A nanobody interface with a PepSY domain-containing protein

The target was a PepSY domain-containing protein from Alphaproteobacteria: MRKSLAILFLFATLGATGLARADEDDCTVPMAQWQPREAVQRVAAEQGVTVRRIKIDDGCYQINGRDASGRKVEIKVNPQTLEVIDIEYDD

The starting binder was a nanobody (VHH): QVQLQESGGGLVQPGGSLRLSCAASGDISSIQLIGWYRQSPGKQRELVATILLLGGLGHVYSVKGRFTISRENAKNAWYLQMNSLKPEDTGVYYCHALQKGKRNSWGQGTQVTVSS

The two are predicted to dock like this:
Amino acid sequence: MRKSLAILFLFATLGATGLARADEDDCTVPMAQWQPREAVQRVAAEQGVTVRRIKIDDGCYQINGRDASGRKVEIKVNPQTLEVIDIEYDD
Amino acid sequence: QVQLQESGGGLVQPGGSLRLSCAASGDISSIQLIGWYRQSPGKQRELVATILLLGGLGHVYSVKGRFTISRENAKNAWYLQMNSLKPEDTGVYYCHALQKGKRNSWGQGTQVTVSS
């Protein structure tokens, strides 16, 4: 605890800003800037994903669905830009 | 690691068309998605189009109906077809790859200038 306070105090970078390296595991978009769920459904459909559920996970939209070959897929998207952040197959 | 190289930029008149190309080398099998972004002067980089490589098939999403992304058959290259170009389409266009493990790779960019 004592050494962690020194890191927080010592420099303006605030160790929590490691997110600046853009490893996009999680989203930090304020709720006021989120696109509606319908926009996410439209994007997924245009990309050939049959959507089963759209949920919120780690501050992002997560699309649970199937790709065109029928394989189960989880797609995490930024809720403001709708950019794909991660794709995982559920085998 | 994946390396991306864009080409095909240039000067075009309003209403004209351009085809940008993105060639990938390196760990191609890790690529899950190819995207095109653009950056206008004084603005942040914005998404233009993606092709999502799911189930061995490419699934296209484009922010503007005038722009279409496609894959060169049997090659590690992708195109951005831009039609009915307008002055506001001027900017640097970047190719982007999303790889397994949430890794991202970017090209160096190619300039597109639409001059009235």

Residues are numbered sequentially along each chain, not by an antibody scheme. All structures and binding effects described here were predicted by computation rather than measured.

The site combined the target's helical residues E46 and Q47, loop residues E83 and V84, and strand residues including I85, D86, I87 and Y89. The binder's CDR1 and CDR3 loops covered the hydrophobic patch of V84, I85 and I87. Its CDR2 reached target Q47, D67, I87 and Y89, while its framework residues Y37 and L47 lay against target E83.

1. The first mutant was L33I/L54Y. Binder L33, in CDR1, had rested on target V84, and L54, in CDR2, on target D67 and Y89. The mutant was less likely to bind, by the model, than the starting sequence, which remained the working design. No reliable binding geometry emerged, and this result alone could not separate the two mutations.

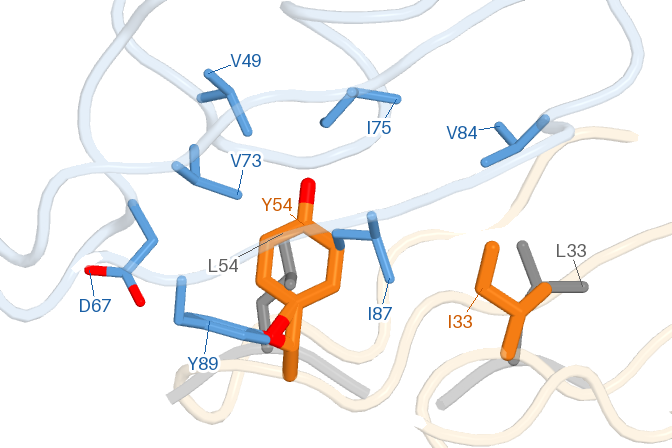
L33I/L54Y is shown with old side chains in gray, new ones in orange, and target residues including D67, V84 and Y89 in blue. Only one of the repeated predictions is pictured each time, with dashes for its possible hydrogen bonds; only those that persist from model to model count as bonds in the text.

2. L54F alone put an aromatic ring in place of the leucine touching target D67 and Y89. It was predicted to be harmless but offered no gain, and was not kept. F54 retained only the Y89 contact, and binder L47 left target E83. Position 54 apparently tolerated a larger hydrophobic group.

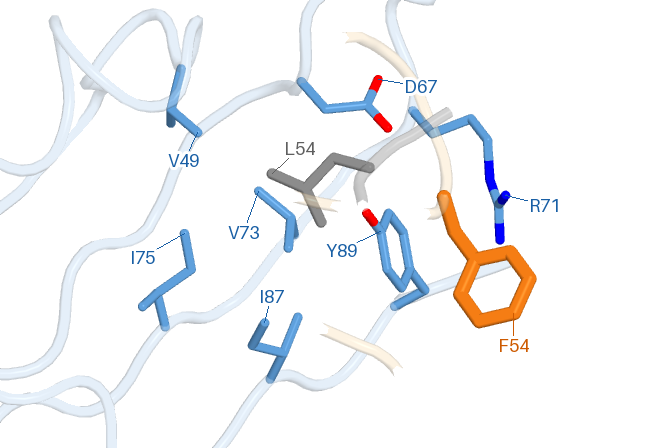
L54F is shown with target residues including D67, R71 and Y89.

3. L33I alone replaced the leucine on target V84 with its isomer. This mutant was predicted to bind worse and was dropped. It could not be placed reliably on the target, so L33I was sufficient to account for the first result. Isoleucine branches at the β-carbon, next to the backbone, and that shape may have fitted poorly despite similar hydrophobicity.

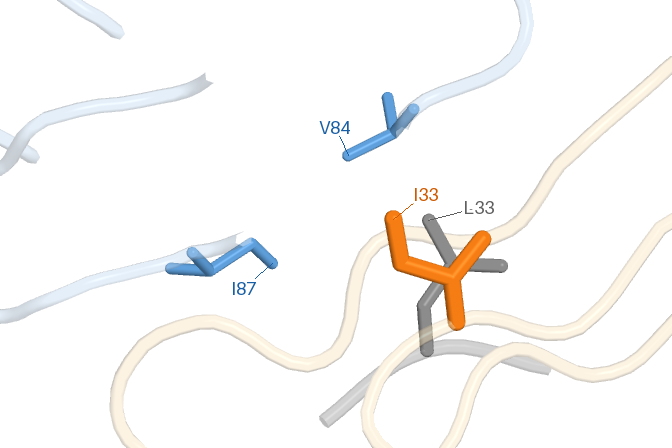
L33I is shown with target V84 and I87.

4. L98M/K102R altered CDR3, where L98 had covered target V84, I85 and I87, and K102 had lain against target D86, near the like charge of K76. Predicted binding was essentially unchanged, and the pair was not adopted. M98 kept the leucine's contacts and added D86, while R102 formed salt bridges with target D26 and D86. Binder Y61 lost target E46, and the richer CDR3 contacts brought no net benefit.

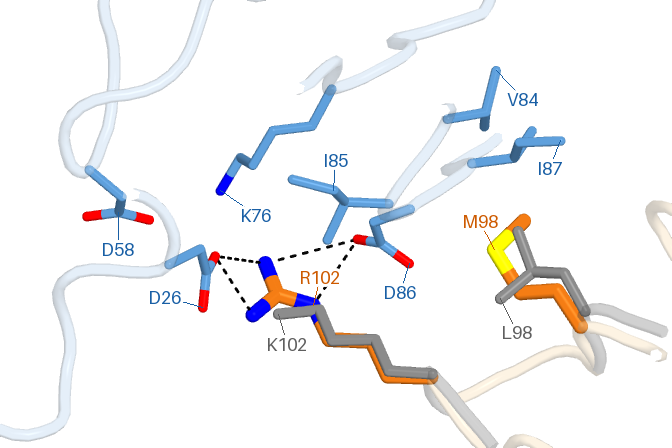
L98M/K102R is shown with target residues including D26, K76 and V84 through I87.

5. L98I moved the branch point of the side chain lying across target V84, I85 and I87. By the model, the mutant was less likely to bind, and leucine stayed. No dependable complex was obtained. Since unbranched methionine had been tolerated, bulk next to the backbone was a plausible cause.

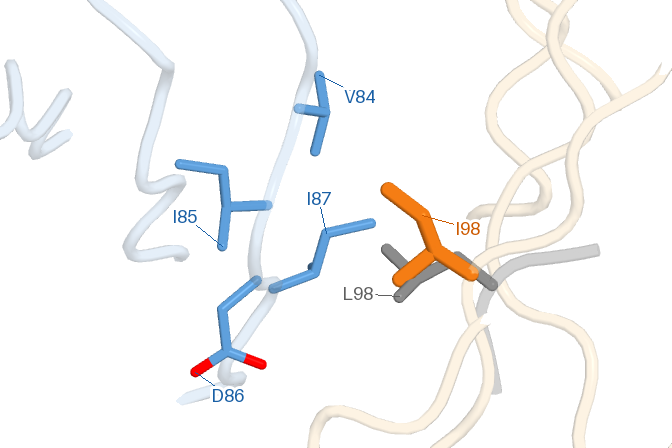
L98I is shown with target V84, I85, D86 and I87.

6. Q32W replaced a CDR1 glutamine that had leaned on target I87 and hydrogen-bonded to its backbone. The mutation was predicted to be harmful and was discarded. The model found no convincing placement for the binder. The large indole may have been hard to accommodate, though the effects of added size and a lost amide could not be distinguished.

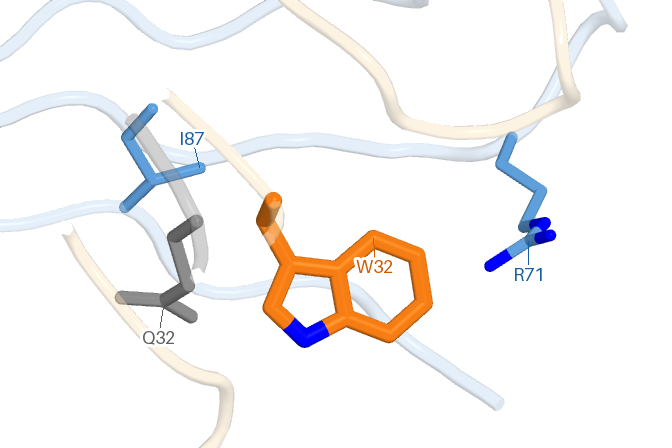
Q32W is shown with target R71 and I87.

7. L98V shortened the CDR3 leucine that covered target V84, I85 and I87. The mutant was predicted to bind more weakly and was set aside. Its position on the target was uncertain, as with L98I. Valine and isoleucine are both β-branched, which strengthened the inference that shape mattered here as well as hydrophobicity.

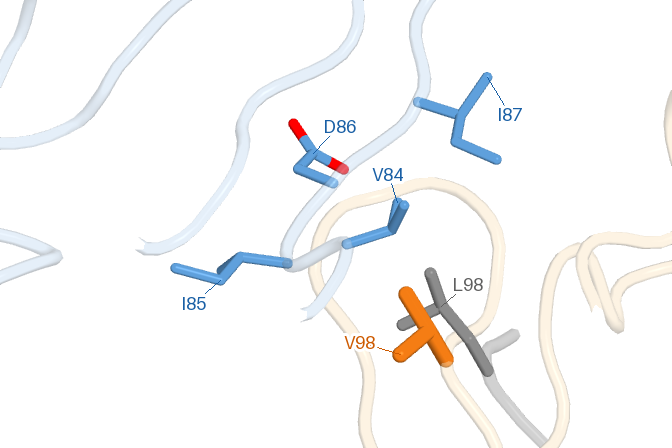
L98V is shown with target V84 through I87.

8. L52S/G55R changed CDR2, where L52 had touched target Q47 and I87, and the G55 backbone had hydrogen-bonded to target D67 and Y89. The pair was predicted to destabilize the complex and was rejected. No trustworthy arrangement remained to inspect. Serine may have removed useful nonpolar surface, or arginine may have disturbed a turn suited to glycine.

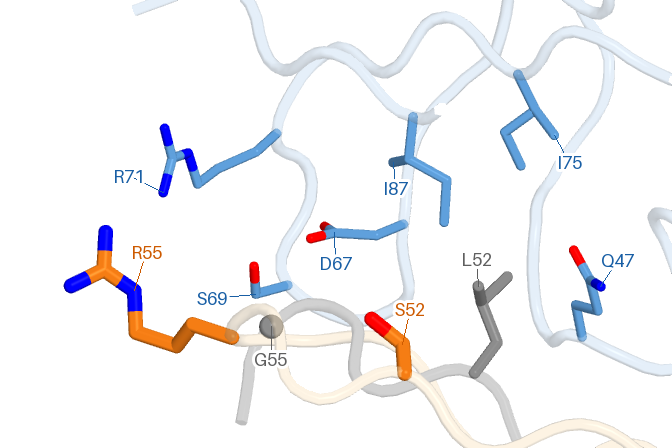
L52S/G55R is shown with target residues including Q47, D67, R71 and I87.

9. G58Y added a ring at a CDR2 position with no consistent target contact. The mutant was predicted to bind better and became the working design. Y58 had no consistent contact either, but binder H59 gained a hydrogen bond to the backbone of target E46. Binder L54 and G55 lost target Y89, and Y61 lost E46. The benefit may have been indirect, arising from a change in loop conformation.

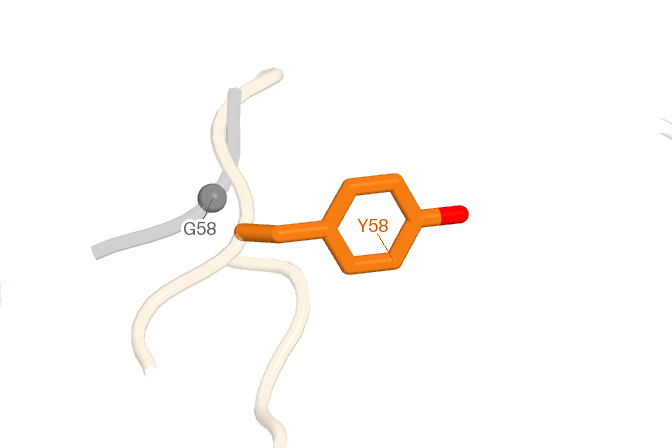
G58Y is shown with no target residue near enough to be drawn.

10. L53V shortened another CDR2 residue that lacked a regular partner on the target. Binding was predicted to be weaker, so leucine was retained. V53 only grazed target Y89, while binder L54 regained Y89 and Y61 regained target E46. These contacts did not explain the decline.

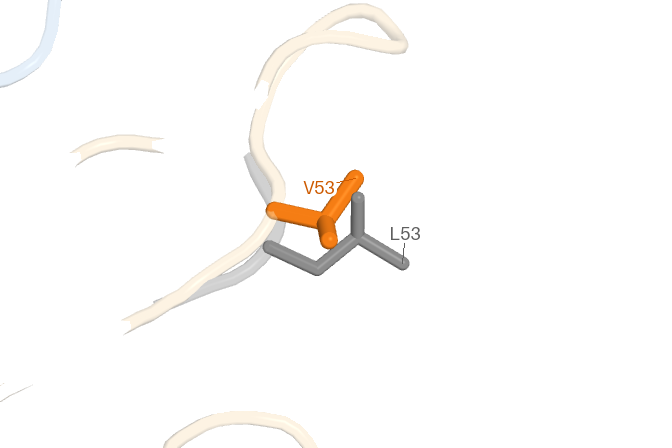
L53V is shown with no target residue near enough to be drawn.

11. L57A trimmed a CDR2 leucine that had only brushed target A68. The mutant was predicted to bind far more tightly and became the working design. The binder shifted, leaving A57 in marginal contact with target E46 and Q47. Binder T50 now hydrogen-bonded to Q47, G56 bonded to it backbone to backbone, and L33 reached target I87. In exchange, L52 left I87, and L54 and G55 left target D67. Removing bulk probably let CDR2 settle against the helix.

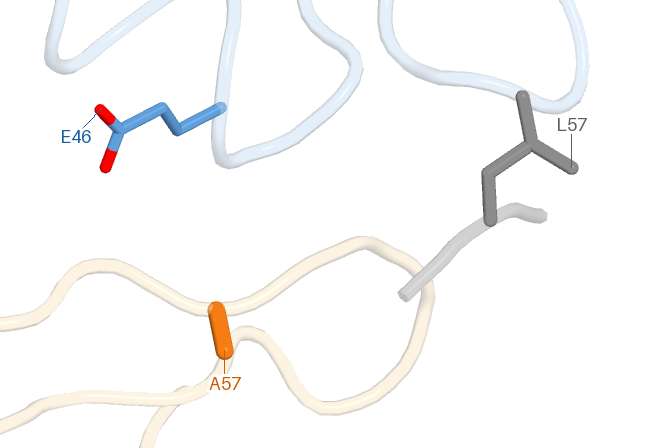
L57A is shown with target E46, the old binder superimposed on the new pose.

12. In L54R/K102R, the old leucine had made only glancing contact with target A68. The lysine, still against target D86 and near K76, had by now formed a salt bridge with target D26. The pair was predicted to stabilize the complex and was carried forward. R102 bridged both D26 and D86, as suits a broad guanidinium group, while R54 sat near the like charge of target R71. The added bridge was a plausible explanation, but K102R was not isolated and had brought no gain alongside L98M.

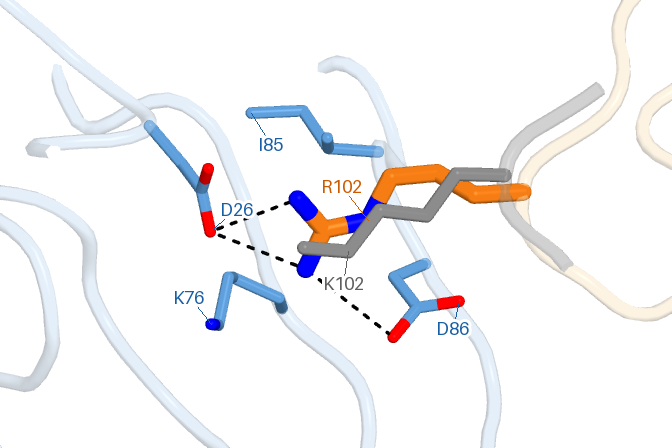
K102R is shown with target D26, K76, I85 and D86.

13. G55Q/G56P replaced adjacent CDR2 glycines. G55 had skimmed target Q47, and G56 had shared a backbone hydrogen bond with it. The mutant was predicted to bind far worse, and both glycines stayed. Q55 bonded to the backbones of target Q47 and A68, but P56 scarcely reached A68 and S69. Binder Y58 lost a contact it had acquired with target V43, K64 lost a salt bridge to target E46, and L98 left target D86. Proline lacks an amide hydrogen and restricts the backbone, so it may have distorted the loop, despite new backbone bonds from binder T50 and L52 to Q47.

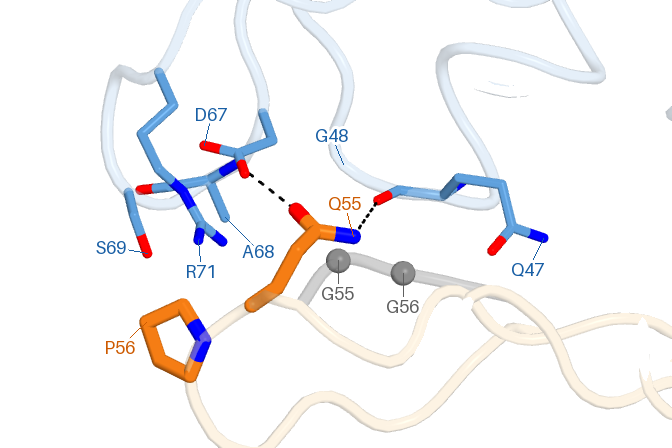
G55Q/G56P is shown with target residues including Q47, A68 and S69, the old binder superimposed on the new pose.

14. T50N/N104H changed a CDR2 threonine hydrogen-bonded to target Q47 and a CDR3 asparagine with no persistent contact. Together the mutations were predicted to be helpful, and both entered the working design. N50 preserved the bond to Q47, and H104 gained one to the backbone of target I85, although binder L98 left target V84. The new bond may have contributed, as may a better fit of the amide at position 50.

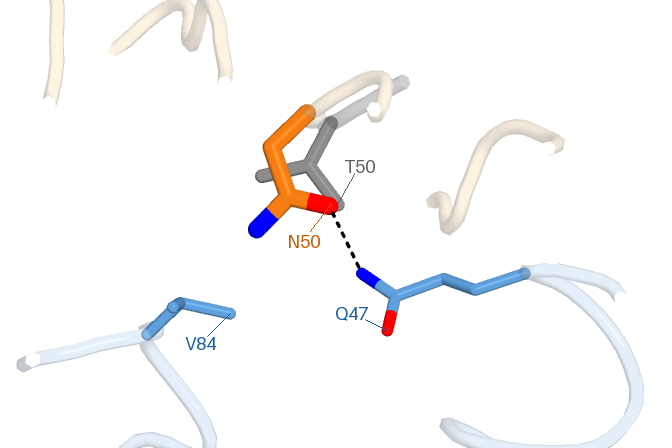
T50N is shown with target Q47 and V84.

15. Q32Y/R54Y replaced the glutamine bonded to the backbone of target I87 and the arginine lying against target R71. The pair was predicted to be neutral and was not retained. Y32 lost the hydrogen bond but rested on I87 and Y89, while Y54 touched target S69 and made a backbone bond with A68. New packing and relief of charge repulsion may have offset the lost bond.

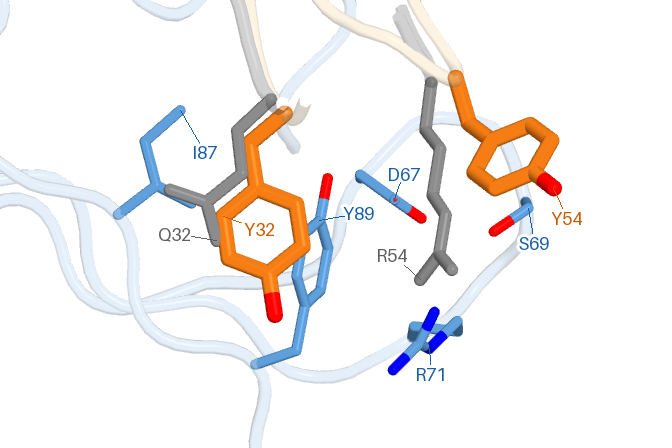
Q32Y/R54Y is shown with target residues including S69, R71, I87 and Y89.

16. Y58Q removed the CDR2 ring that now lay on target V43 and Q47. It was predicted to destabilize the complex greatly, and tyrosine was kept. Q58 still touched V43 and bonded to the backbone of target L82, but no longer rested on Q47, and binder H104 lost its bond to target I85. A flexible amide was apparently a poor substitute for a broad aromatic surface against the helix.

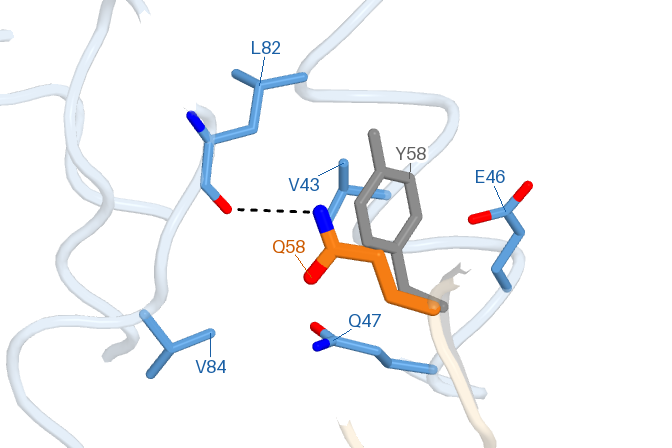
Y58Q is shown with target residues including V43, Q47 and L82.

17. G56D/L98I altered the glycine bonded to the backbone of target Q47 and the leucine now covering target I85, D86 and I87. By the model, this mutant was much less likely to bind, and it was dropped. D56 kept the backbone bond and pressed against Q47, whereas I98 touched only target V84. Binder Q32 lost its bond to I87 while gaining contact with Y89. This fitted the earlier trouble with β-branching at position 98, though an aspartate near acidic target E46 may also have been costly.

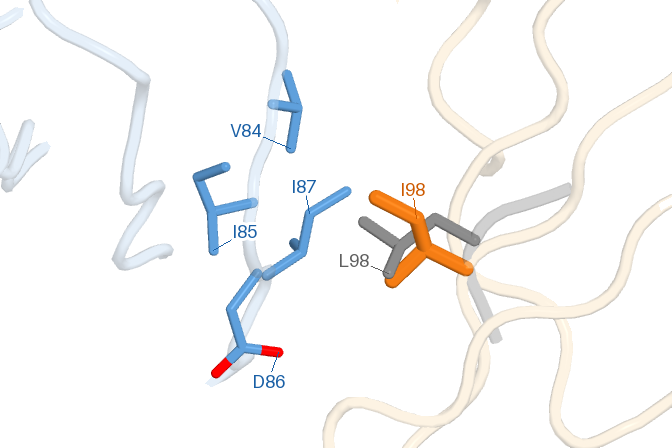
L98I is shown with target V84, I85, D86 and I87.

18. Y58I/R102T replaced the ring on target V43 and Q47 and the arginine bridging target D26 and D86. Much weaker binding was predicted, and the working design stood. The binder shifted, and I58 had no lasting contact. T102 touched target I85 and hydrogen-bonded to D86 but could form no salt bridge. Binder G56 and K64 lost their links to target Q47 and E46. These losses probably outweighed a new salt bridge from binder R54 to target D91 and the return of Y61 to E46.

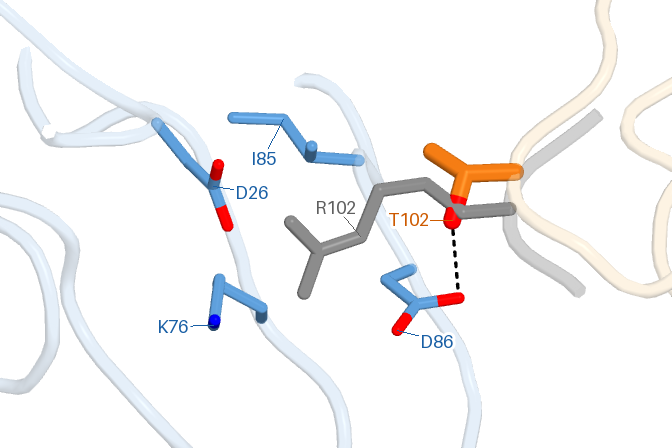
R102T is shown with target D26, K76, I85 and D86.

19. Q32L/H104N changed the residues hydrogen-bonded to the target backbone at I87 and I85, respectively. The mutant was predicted to bind about as well as the working design and was not adopted. L32 still lay on I87, but both bonds disappeared. Neither therefore seemed essential. T50N may have mattered more than N104H in mutant 14, unless leucine packing compensated here.

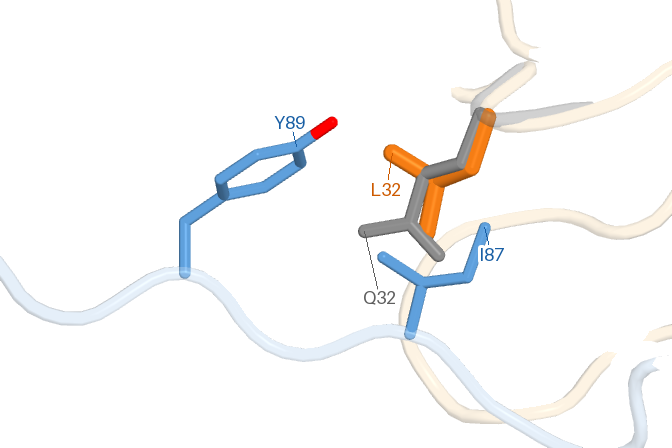
Q32L is shown with target I87 and Y89.

The best design carried T50N/L54R/L57A/G58Y/K102R/N104H and was predicted to bind far better than the starting nanobody.

Its sequence was: QVQLQESGGGLVQPGGSLRLSCAASGDISSIQLIGWYRQSPGKQRELVANILLRGGAYHVYSVKGRFTISRENAKNAWYLQMNSLKPEDTGVYYCHALQKGRRHSWGQGTQVTVSS

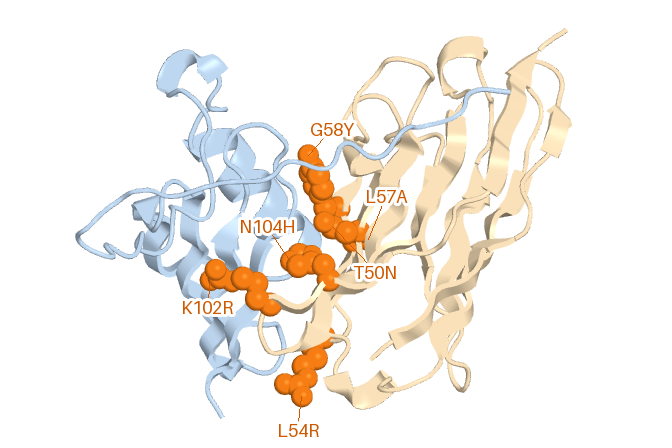
The final complex is shown with the target in pale blue, the binder in pale orange, and side chains that differ from the start as orange spheres.

The predictions favored a binder that held both the target's helix and its hydrophobic patch. At the helix, the clearest preferences were for a small alanine at binder position 57 and an aromatic tyrosine at 58, lying on target V43 and Q47. Binder N50, L52 and the G56 backbone also gathered around Q47. From the framework, K64 paired with target E46, and Y37 and L47 met target E83, though these positions were never varied.

Over target V84 through I87, the predictions favored leucine at binder positions 33 and 98, with methionine tolerated at 98 in a double mutant. Arginine at 102 suited target D26 and D86, although its benefit was never isolated. Positions 32, 54 and 104 appeared more permissive.

The predictions argued against β-branched replacements at 33, 53 and 98, tryptophan at 32, and loss of the ring at 58. Double mutants also cautioned against disturbing L52, G55, G56 or R102. Additional hydrogen bonds did not reliably improve predicted binding, which seemed to depend more on side-chain shape and on how CDR2 sat against the helix.